Designing a nanobody against an HxlR family regulator from Methanococcus maripaludis

The surface this binder covers is a mixed one. Stretches of helix supply greasy side chains and polar ones, a short loop carries two acidic residues side by side, and neighbouring strands add small hydroxyl side chains, an arginine and a phenylalanine. A good partner has to satisfy all of these at once.

The target is a DNA-binding HxlR family transcriptional regulator from the archaeon Methanococcus maripaludis, and the sequence used may be one domain of it. The binder is a nanobody, a single antibody domain that reaches its target mainly through three loops, CDR1, CDR2 and CDR3. Residues are numbered sequentially along each chain shown.

Target sequence: MILKLINKKHVKEILYLLNSADELYFAEICKNIPEAHNGSINRTLQELYDFKMVSKREEGTTKLSKTFYSISILGMESLKFYELEEKLEEKYCTNGPII
Starting nanobody: QVQLVESGGGLVQAGGSLRLSCAASGFTISTRKMWWYRQAPGKEREWVAAINGRSGSTWYADSVKGRFTISRDNAKNTVYLQMNSLKPEDTAVYYCNVGTLDPRHPGKRYWGQGTQVTVSA

In silico complex, binder last:
């Protein structure tokens, strides 16, 4: 389910990062999320790929190949869930005395 | 430091054309995804077109597909939006933007001031 996946650790940061860049190598993604363990980022990228929220392409030789990741259309549209969450919280959770 | 300056807007009759420009400074557009958004009076800001830096792949909202073309000139660090067959529904302030690479602020975008496009019937 989309909502379950986009709520997983580091998914928001990864999707926004790939939405800002054209495409990034795995090492570049890891560098931009330094508090995350590389193995965790790798598993998360695989889940995003399997769900079709990111795309891959291989470049280079078999020994030195690099995998580029990029956000898909589904990934880009999924960012709307984060935007709606922010709007709802701003409008209804911070606007005065509900408590 | 990051700056985006839109230009080329104006008043045009329905069926006419305009070409918008977005001059970028403080970063290089050649490896960044660049976007055009628009906001009509009383409506939410919506994306219109996007272009990948390295691959040059483009995407368009359904409402403008076939009429608008996004392009870029890396030497001038500038993104363009060619708008043809304009309709009154295209009346809006048009913005270009780029997202941050800073993971501490996911979702942050740098916006230009916008350029007004008005399409008269």
């Amino acid at each position: 389910m989309i909502l379950k996946l986009i709520n997983k650790k580091h998914v928001k940061e990864i999707l926004y990062l790939l939405n800002s860049a054209d495409e990034l190598y795995f090492a570049e993604i890891c560098k931009n999320i330094p508090e995350a363990h590389n193995g965790s980022i790798n598993r998360t990228l695989q889940e995003l790929y399997d769900f079709k929220m990111v795309s891959k392409r291989e470049e280079g030789t078999t020994k030195l190949s690099k995998t580029f990741y990029s956000i898909s259309i589904l990934g880009m549209e999924s960012l709307k869930f984060y935007e709606l969450e922010e709007k709802l919280e701003e409008k209804y959770c911070t606007n005065g005395p509900i408590i | 430091q990051v700056q985006l300056v839109e230009s080329g807007g104006g008043l045009v009759q329905a069926g006419g054309s305009l070409r918008l420009s977005c001059a970028a400074s403080g970063f290089t557009i050649s490896t960044r995804k660049m976007w055009w958004y628009r906001q009509a009076p009383g409506k939410e800001r919506e994306w219109v077109a996007a272009i990948n830096g390295r691959s040059g792949s483009t995407w368009y909202a359904d409402s403008v597909k076939g009429r608008f073309t996004i392009s870029r000139d890396n030497a001038k660090n500038t993104v363009y939006l060619q708008m043809n067959s304009l309709k009154p529904e295209d009346t809006a302030v048009y913005y270009c933007n780029v997202g941050t690479l800073d993971p501490r602020h996911p979702g942050k975008r740098y916006w230009g001031q916008g350029t007004q496009v008005t399409v008269s019937a």

On the target, the acidic pair is Asp22 and Glu23. Tyr16, Leu17, Asn19 and Ser20 lie on the helix just before it, and Arg57, Phe68, Ser70 and Ile71 are on the strands. Everything here, structures and binding outcomes alike, comes from computation; nothing was measured. The starting nanobody has no reliable modelled placement on the target. Each variant below is compared with the working design, meaning the best one so far.

Could p.Gly99Pro cost the binder some of its grip on the target? Yes, the grip is predicted to loosen. Gly99 sits in CDR3, and proline makes the chain there more rigid. Neither version has a trustworthy placement, though, so contacts can't explain the result. The working design keeps Gly99.

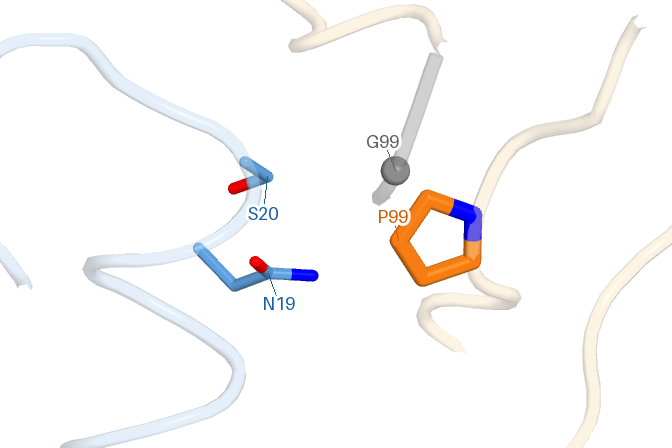
Close-up of p.Gly99Pro in the binder, with the old side chain in gray, the new one in orange and target residues Asn19 and Ser20 in blue. The close-ups each come from a single predicted structure, whose polar contacts are dashed; a bond that most other predictions lack is treated as absent in the text.

Pick the right word for the p.Thr100His/p.Leu101Asn/p.Pro106Tyr variant's binding: stronger or weaker? Stronger, and by a large predicted margin. All three swaps are in CDR3, and the binder now has a confident placement. His100 and Asn101 lightly touch the target's Ser20, while Tyr106 rests against its Tyr16. Polar side chains plausibly suit the polar Ser20, but the three swaps came together, so none can claim the gain. All three enter the working design.

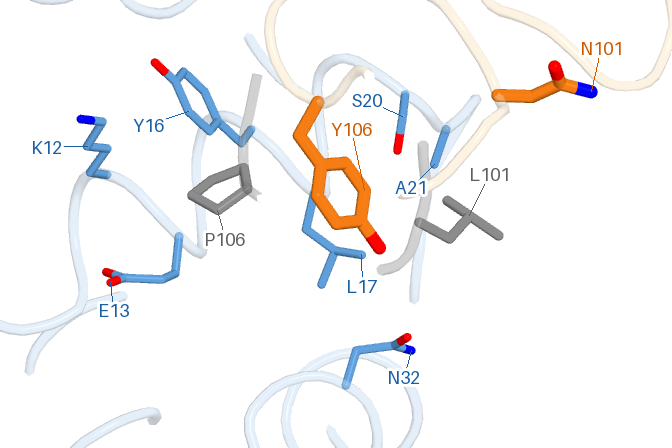
Close-up of p.Leu101Asn and p.Pro106Tyr in the binder, near target residues Tyr16, Leu17 and Ser20.

I'm sorry to bother you, but could you say whether p.Ser55Thr is a favourable change for binding the target? Unfavourable, according to the prediction. Ser55, in CDR2, sits against the target's Arg57, and Thr55 has no steady contact. The binder shifts: its Arg32 gains a salt bridge with Asp22 but loses a hydrogen bond to the backbone of Ser20, and its Lys33 gives up bonds to Ser70 and the backbone of Ile71. Threonine's extra bulk may be what fits poorly. Ser55 stays.

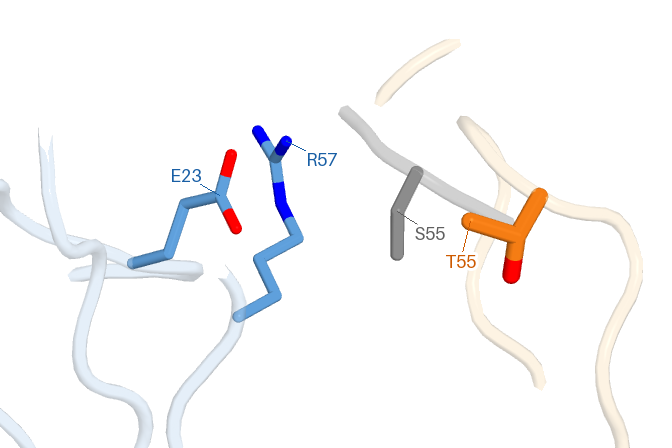
Close-up of p.Ser55Thr in the binder, with target residues Glu23 and Arg57.

Is it true, as my colleague thinks, that the p.Arg54Val/p.Ser55Asp/p.Lys108Val variant binds the target more poorly than the working design? Your colleague is right, and the predicted drop is large. Arg54, in CDR2, had a salt bridge with the target's Glu23, contact with Phe68 and a backbone hydrogen bond to Asp22. Lys108, in CDR3, only grazed Asn19 and Glu86. The variant has no reliable placement. Losing two positive charges beside acidic residues probably hurts, though the swaps can't be separated. None is kept.

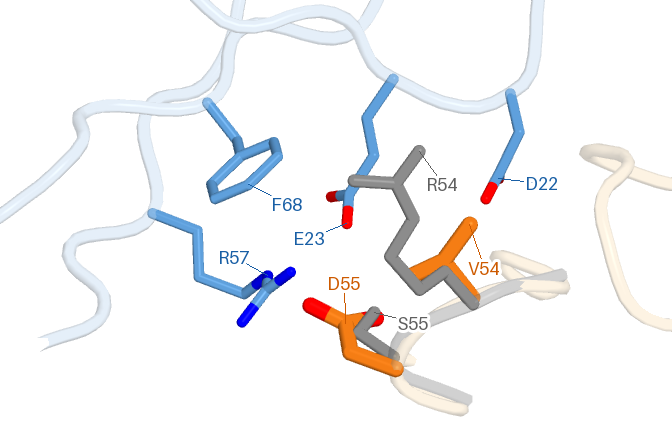
Close-up of p.Arg54Val and p.Ser55Asp, the variant laid onto the earlier design's placement, with target residues Asp22, Glu23, Arg57 and Phe68.

Would swapping the working design for the p.Arg32Gly/p.Lys33Asn/p.Gly53Glu variant improve our hit against the target? No, it's a large predicted setback, and the confident placement is gone. In CDR1, Arg32 had bonded to the backbone of the target's Ser20, and Lys33 to Ser70 and the backbone of Ile71. In CDR2, Gly53 made a backbone hydrogen bond to Asp22. A glutamate there would probably repel that aspartate, but the blame can't be divided among the three. The working design is unchanged.

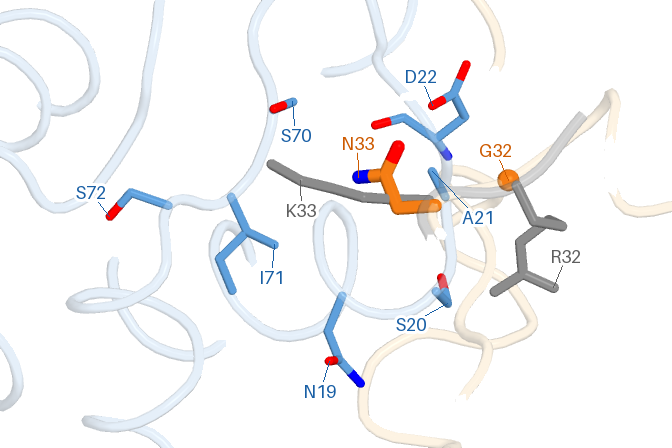
Close-up of p.Arg32Gly and p.Lys33Asn, the variant laid onto the earlier design's placement, with target residues Ser20, Asp22, Ser70 and Ile71.

Is p.Lys33Asn, on its own, an upgrade over the working design for binding? No, it's a predicted downgrade. Asn33 turns to the target's Asp22, with hydrogen bonds from both its backbone and its side chain, but the bonds lysine made to Ser70 and Ile71 are gone. As the binder shifts, Arg32 gains a salt bridge with Asp22, while Gly53 and Arg54 lose their backbone bonds to it. Asparagine is shorter and uncharged, which may be why it can't stand in for lysine. Lys33 stays.

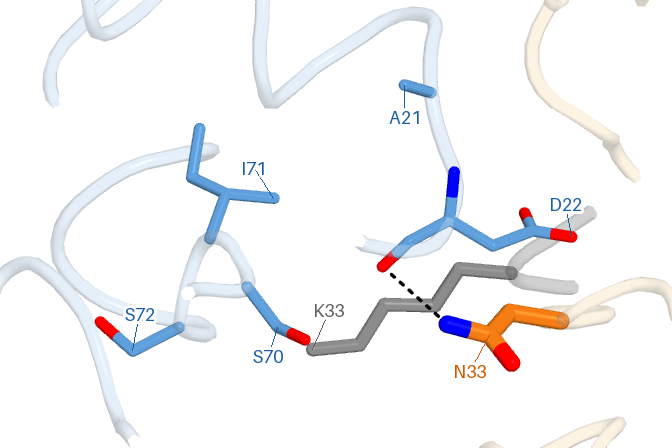
Close-up of p.Lys33Asn in the binder, with target residues Ala21, Asp22, Ser70, Ile71 and Ser72.

Could p.Arg54Ser/p.Lys108Gly/p.Arg109Ser cost the binder some of its grip on the target? Yes, the predicted grip loosens. Ser54 keeps the backbone bond to Asp22 and adds hydrogen bonds to Asp22 and Glu23, but the salt bridge with Glu23 is lost. In CDR3, Arg109 had bonded to the target's Asn19 and rested on Met76, and Ser109 does neither steadily. Gly108 still only brushes the target. Three positive charges gone from a site with several acidic residues is a likely cost, though it's shared among the swaps. All three are dropped.

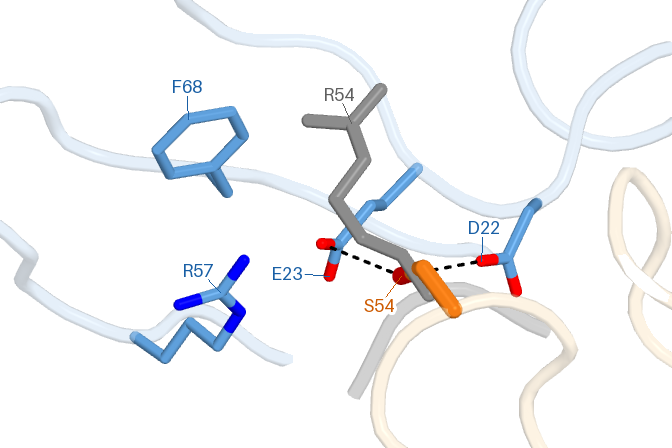
Close-up of p.Arg54Ser in the binder, with target residues Asp22, Glu23, Arg57 and Phe68.

Pick the right word for the p.Tyr106Pro variant's binding: stronger or weaker? Stronger, by prediction. This returns position 106 to its starting residue, and Pro106 still rests against the target's Tyr16. Elsewhere, Thr31 gains a backbone-to-backbone bond with Asp22, and Arg32 adds a hydrogen bond to Ser20. Arg54 loses its salt bridge with Glu23 but also moves out of its uneasy closeness to the target's Arg57. Contacts move both ways, so they only partly explain the gain. The working design now carries Pro106.

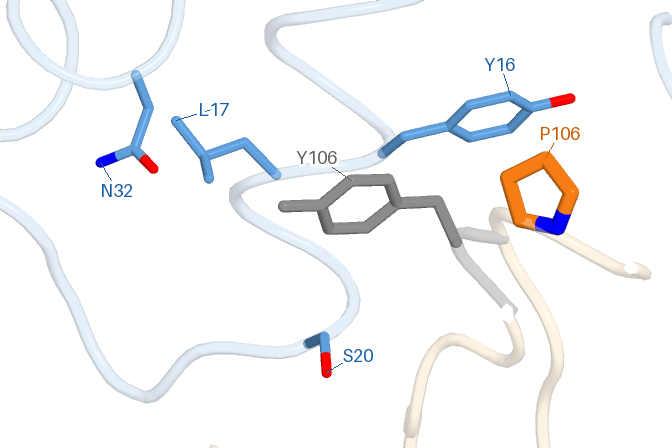
Close-up of p.Tyr106Pro in the binder, with target residues Tyr16, Leu17, Ser20 and Asn32.

I'm sorry to bother you again, but is p.Ser30Asp/p.Trp59Phe/p.Gly107Asn a favourable change for binding the target? Quite unfavourable, the model says. Ser30 and Trp59 had slight contacts with the target's Asp22 and Ser55, and both disappear. Asn107 does gain contact with Tyr16. Meanwhile Thr31 loses its bond with Asp22, and Arg32 its bonds to Ser20. An aspartate at position 30 probably sits badly near the target's own Asp22, but no swap is tested alone. The working design stands.

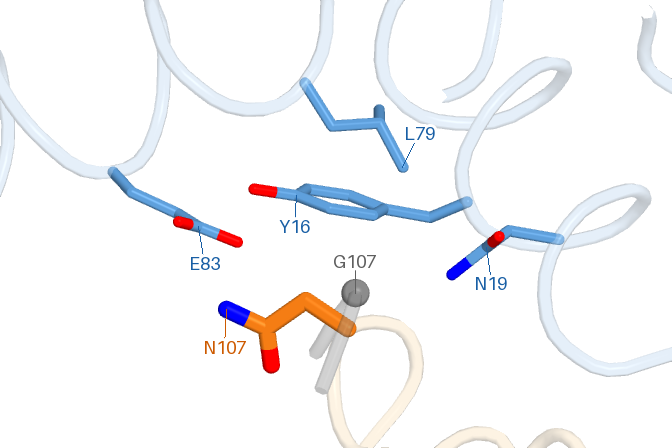
Close-up of p.Gly107Asn in the binder, with target residues Tyr16, Asn19, Leu79 and Glu83.

Is it true, as my colleague thinks, that the p.Arg54Pro variant binds the target more poorly than the working design? Yes, your colleague is right, as far as the prediction goes. Arg54 had a backbone hydrogen bond to the target's Asp22, and Pro54 only grazes Asp22 and Glu23. Arg72, in the binder's framework, picks up a salt bridge with Asp22, which evidently doesn't make up the difference. Proline's lack of positive charge beside two acidic residues may contribute. Arg54 stays.

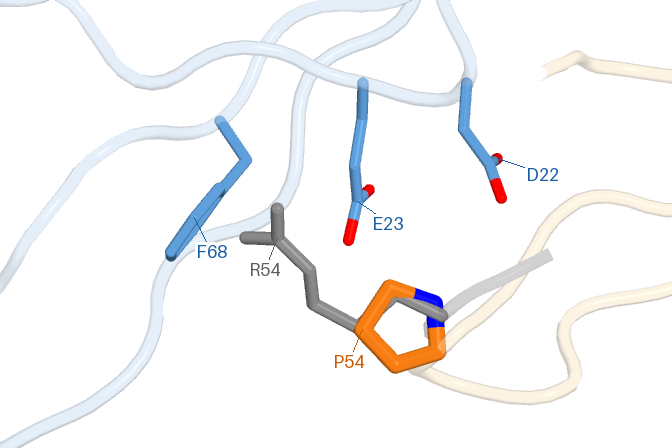
Close-up of p.Arg54Pro in the binder, with target residues Asp22, Glu23 and Phe68.

Would swapping the working design for the p.Ser30Arg/p.Arg54Ser/p.Gly99Leu variant improve our hit against the target? No, a setback is predicted. The binder settles in a different placement, where Arg30 forms a salt bridge with the target's Glu89 and bonds to the backbone of Cys93, and Leu99 lies against Glu13 and Leu17. Ser54 has no steady contact. New contacts, even a salt bridge, don't guarantee a better fit, and the contacts don't show which swap is at fault. None is carried forward.

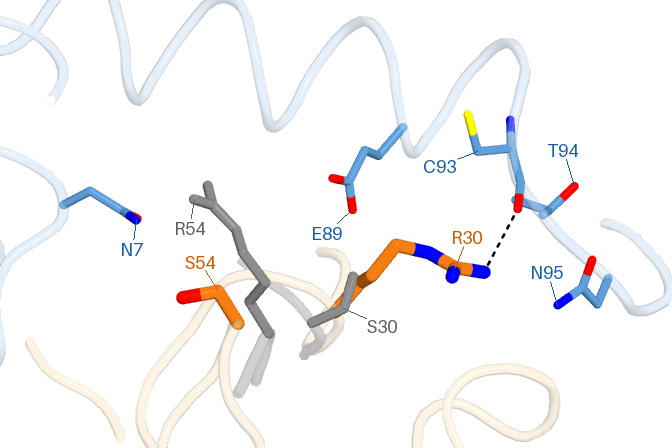
Close-up of p.Ser30Arg and p.Arg54Ser, the old binder laid onto the new placement, with target residues Glu89 and Cys93.

Is p.Asn101Leu an upgrade over the working design for binding? No, it's a steep predicted downgrade, and the confident placement vanishes. Asn101 had been busy: hydrogen bonds to the backbone of the target's Tyr16 and to Asn19, a backbone bond to Ser20, and contact with Ser20 as well. Leucine's greasy side chain can't form hydrogen bonds, which likely explains much of the loss. This is a single swap, so it singles out Asn101 as important to the working design, which keeps it.

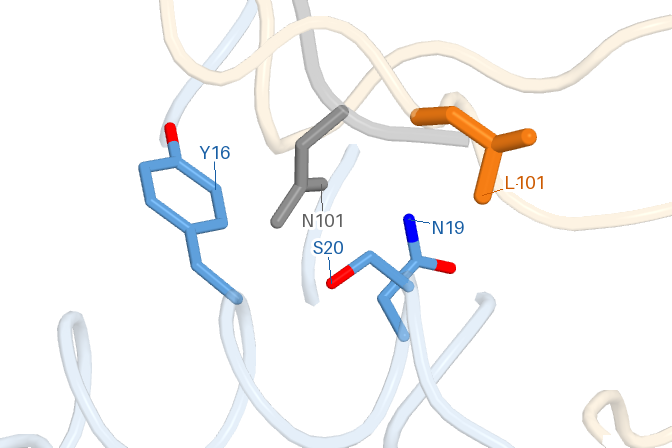
Close-up of p.Asn101Leu in the binder, with target residues Tyr16, Asn19 and Ser20.

Could p.Gly53Asn cost the binder some of its grip on the target? No, the grip is predicted to tighten. Asn53 keeps the backbone hydrogen bond to Asp22 that Gly53 made, and its side chain shows no contact of its own. The gains are next door: the binder's Asn52 bonds to the target's Ser70, and Arg54 again touches Glu23 and Phe68. The benefit therefore seems indirect, perhaps through a better-settled CDR2. Asn53 joins the working design.

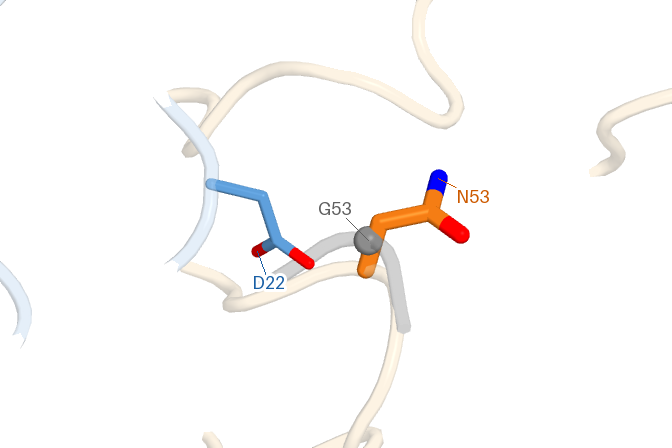
Close-up of p.Gly53Asn in the binder, with target residue Asp22.

Pick the right word for the p.Lys33Trp variant's binding: stronger or weaker? Weaker, and by a wide predicted margin. Trp33 lies against the target's Asp22, Glu23 and Ser70, but the lysine's hydrogen bonds to Ser70 and the backbone of Ile71 are lost. The binder shifts, costing Thr31 its bond with Asp22 and Arg32 its bond to the backbone of Ser20. A large, uncharged aromatic ring is probably a poor match for this polar, acidic spot. Lys33 remains.

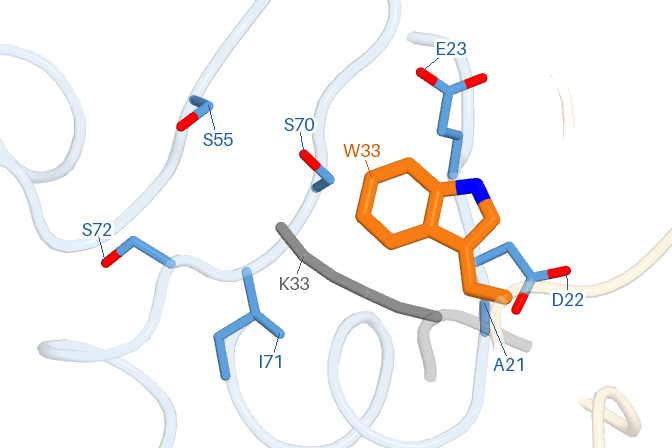
Close-up of p.Lys33Trp in the binder, with target residues Asp22, Glu23, Ser70 and Ile71.

I'm sorry to trouble you once more, but is p.Arg32Thr/p.Asn53Asp/p.Ser55Glu a favourable change for binding the target? No, it's predicted to be highly unfavourable, with no reliable placement left. Arg32 had bonded to Ser20 through both its backbone and its side chain, and had rested on Ala21. Asp53 would put a negative charge near the target's Asp22, a likely source of repulsion. The swaps came together, so their shares are unknown. The working design is untouched.

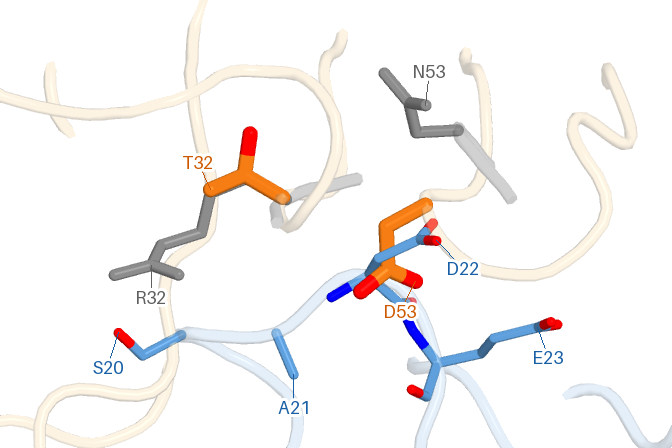
Close-up of p.Arg32Thr and p.Asn53Asp, the variant laid onto the earlier design's placement, with target residues Ser20, Ala21, Asp22 and Glu23.

Is it true, as my colleague thinks, that the p.Gly99Asn variant binds the target more poorly than the working design? Yes, much more poorly, by prediction. Gly99 only grazed the target's Asn19 and Ser20, and Asn99 presses against Ser20. The binder shifts, and Thr31 loses its bond with Asp22, Arg32 its bond to the Ser20 backbone and Lys33 its bond to Ser70. The likeliest reading is that a side chain here takes up room the placement needs. Gly99 stays.

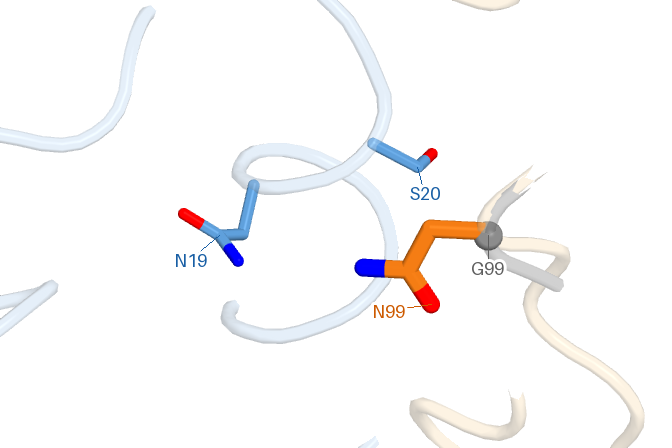
Close-up of p.Gly99Asn, the old binder laid onto the new placement, with target residues Asn19 and Ser20.

That was the last variant. The best design overall is the starting nanobody with p.Gly53Asn/p.Thr100His/p.Leu101Asn, predicted to bind far better than the start, with a confident modelled interface.

Final nanobody: QVQLVESGGGLVQAGGSLRLSCAASGFTISTRKMWWYRQAPGKEREWVAAINNRSGSTWYADSVKGRFTISRDNAKNTVYLQMNSLKPEDTAVYYCNVGHNDPRHPGKRYWGQGTQVTVSA

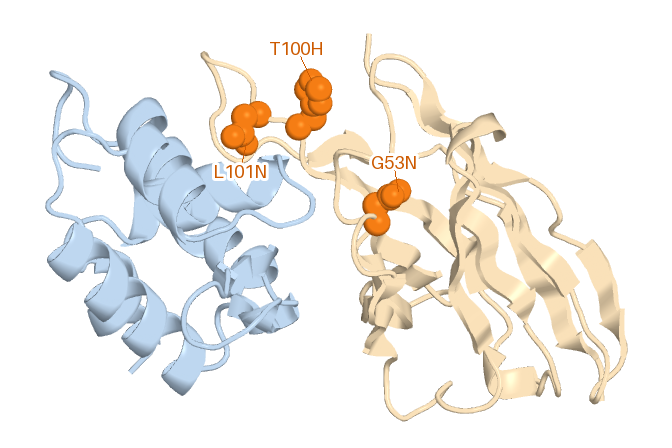
The whole final complex, target in pale blue and binder in pale orange, with the side chains that differ from the start as orange spheres.

So what does this target want from a binder? The predictions favor a small polar side chain at binder position 101, where asparagine bonds with the target's Tyr16, Asn19 and Ser20 and leucine fails badly. They favor lysine at 33, reaching Ser70 and Ile71; neither asparagine nor tryptophan replaces it. At 54 they favor arginine, near Asp22, Glu23 and Phe68. Proline alone does worse there, and the variants with serine or valine also lose, though in company.

Some positions need restraint. Gly99 is best left bare, since proline and asparagine each hurt alone, and leucine appeared in a losing trio. Ser55 should stay small: threonine alone is worse, and aspartate and glutamate appeared only in losing groups. Position 53 favors asparagine over glycine, while acidic residues there, near Asp22, look risky but were never tested alone. Proline at 106 beats tyrosine.

Other advice is more tentative. Arg32 and Arg109 make good modelled contacts with Ser20 and Asn19, but were changed only in groups, and His100 was never isolated. Trp35, Tyr37 and Trp47 cover the target's greasy Ile73 and Met76 and were never changed, so keeping them is the cautious choice. Above all, avoid adding negative charge beside Asp22 and Glu23, and don't trade hydrogen bonds to the target for sheer bulk.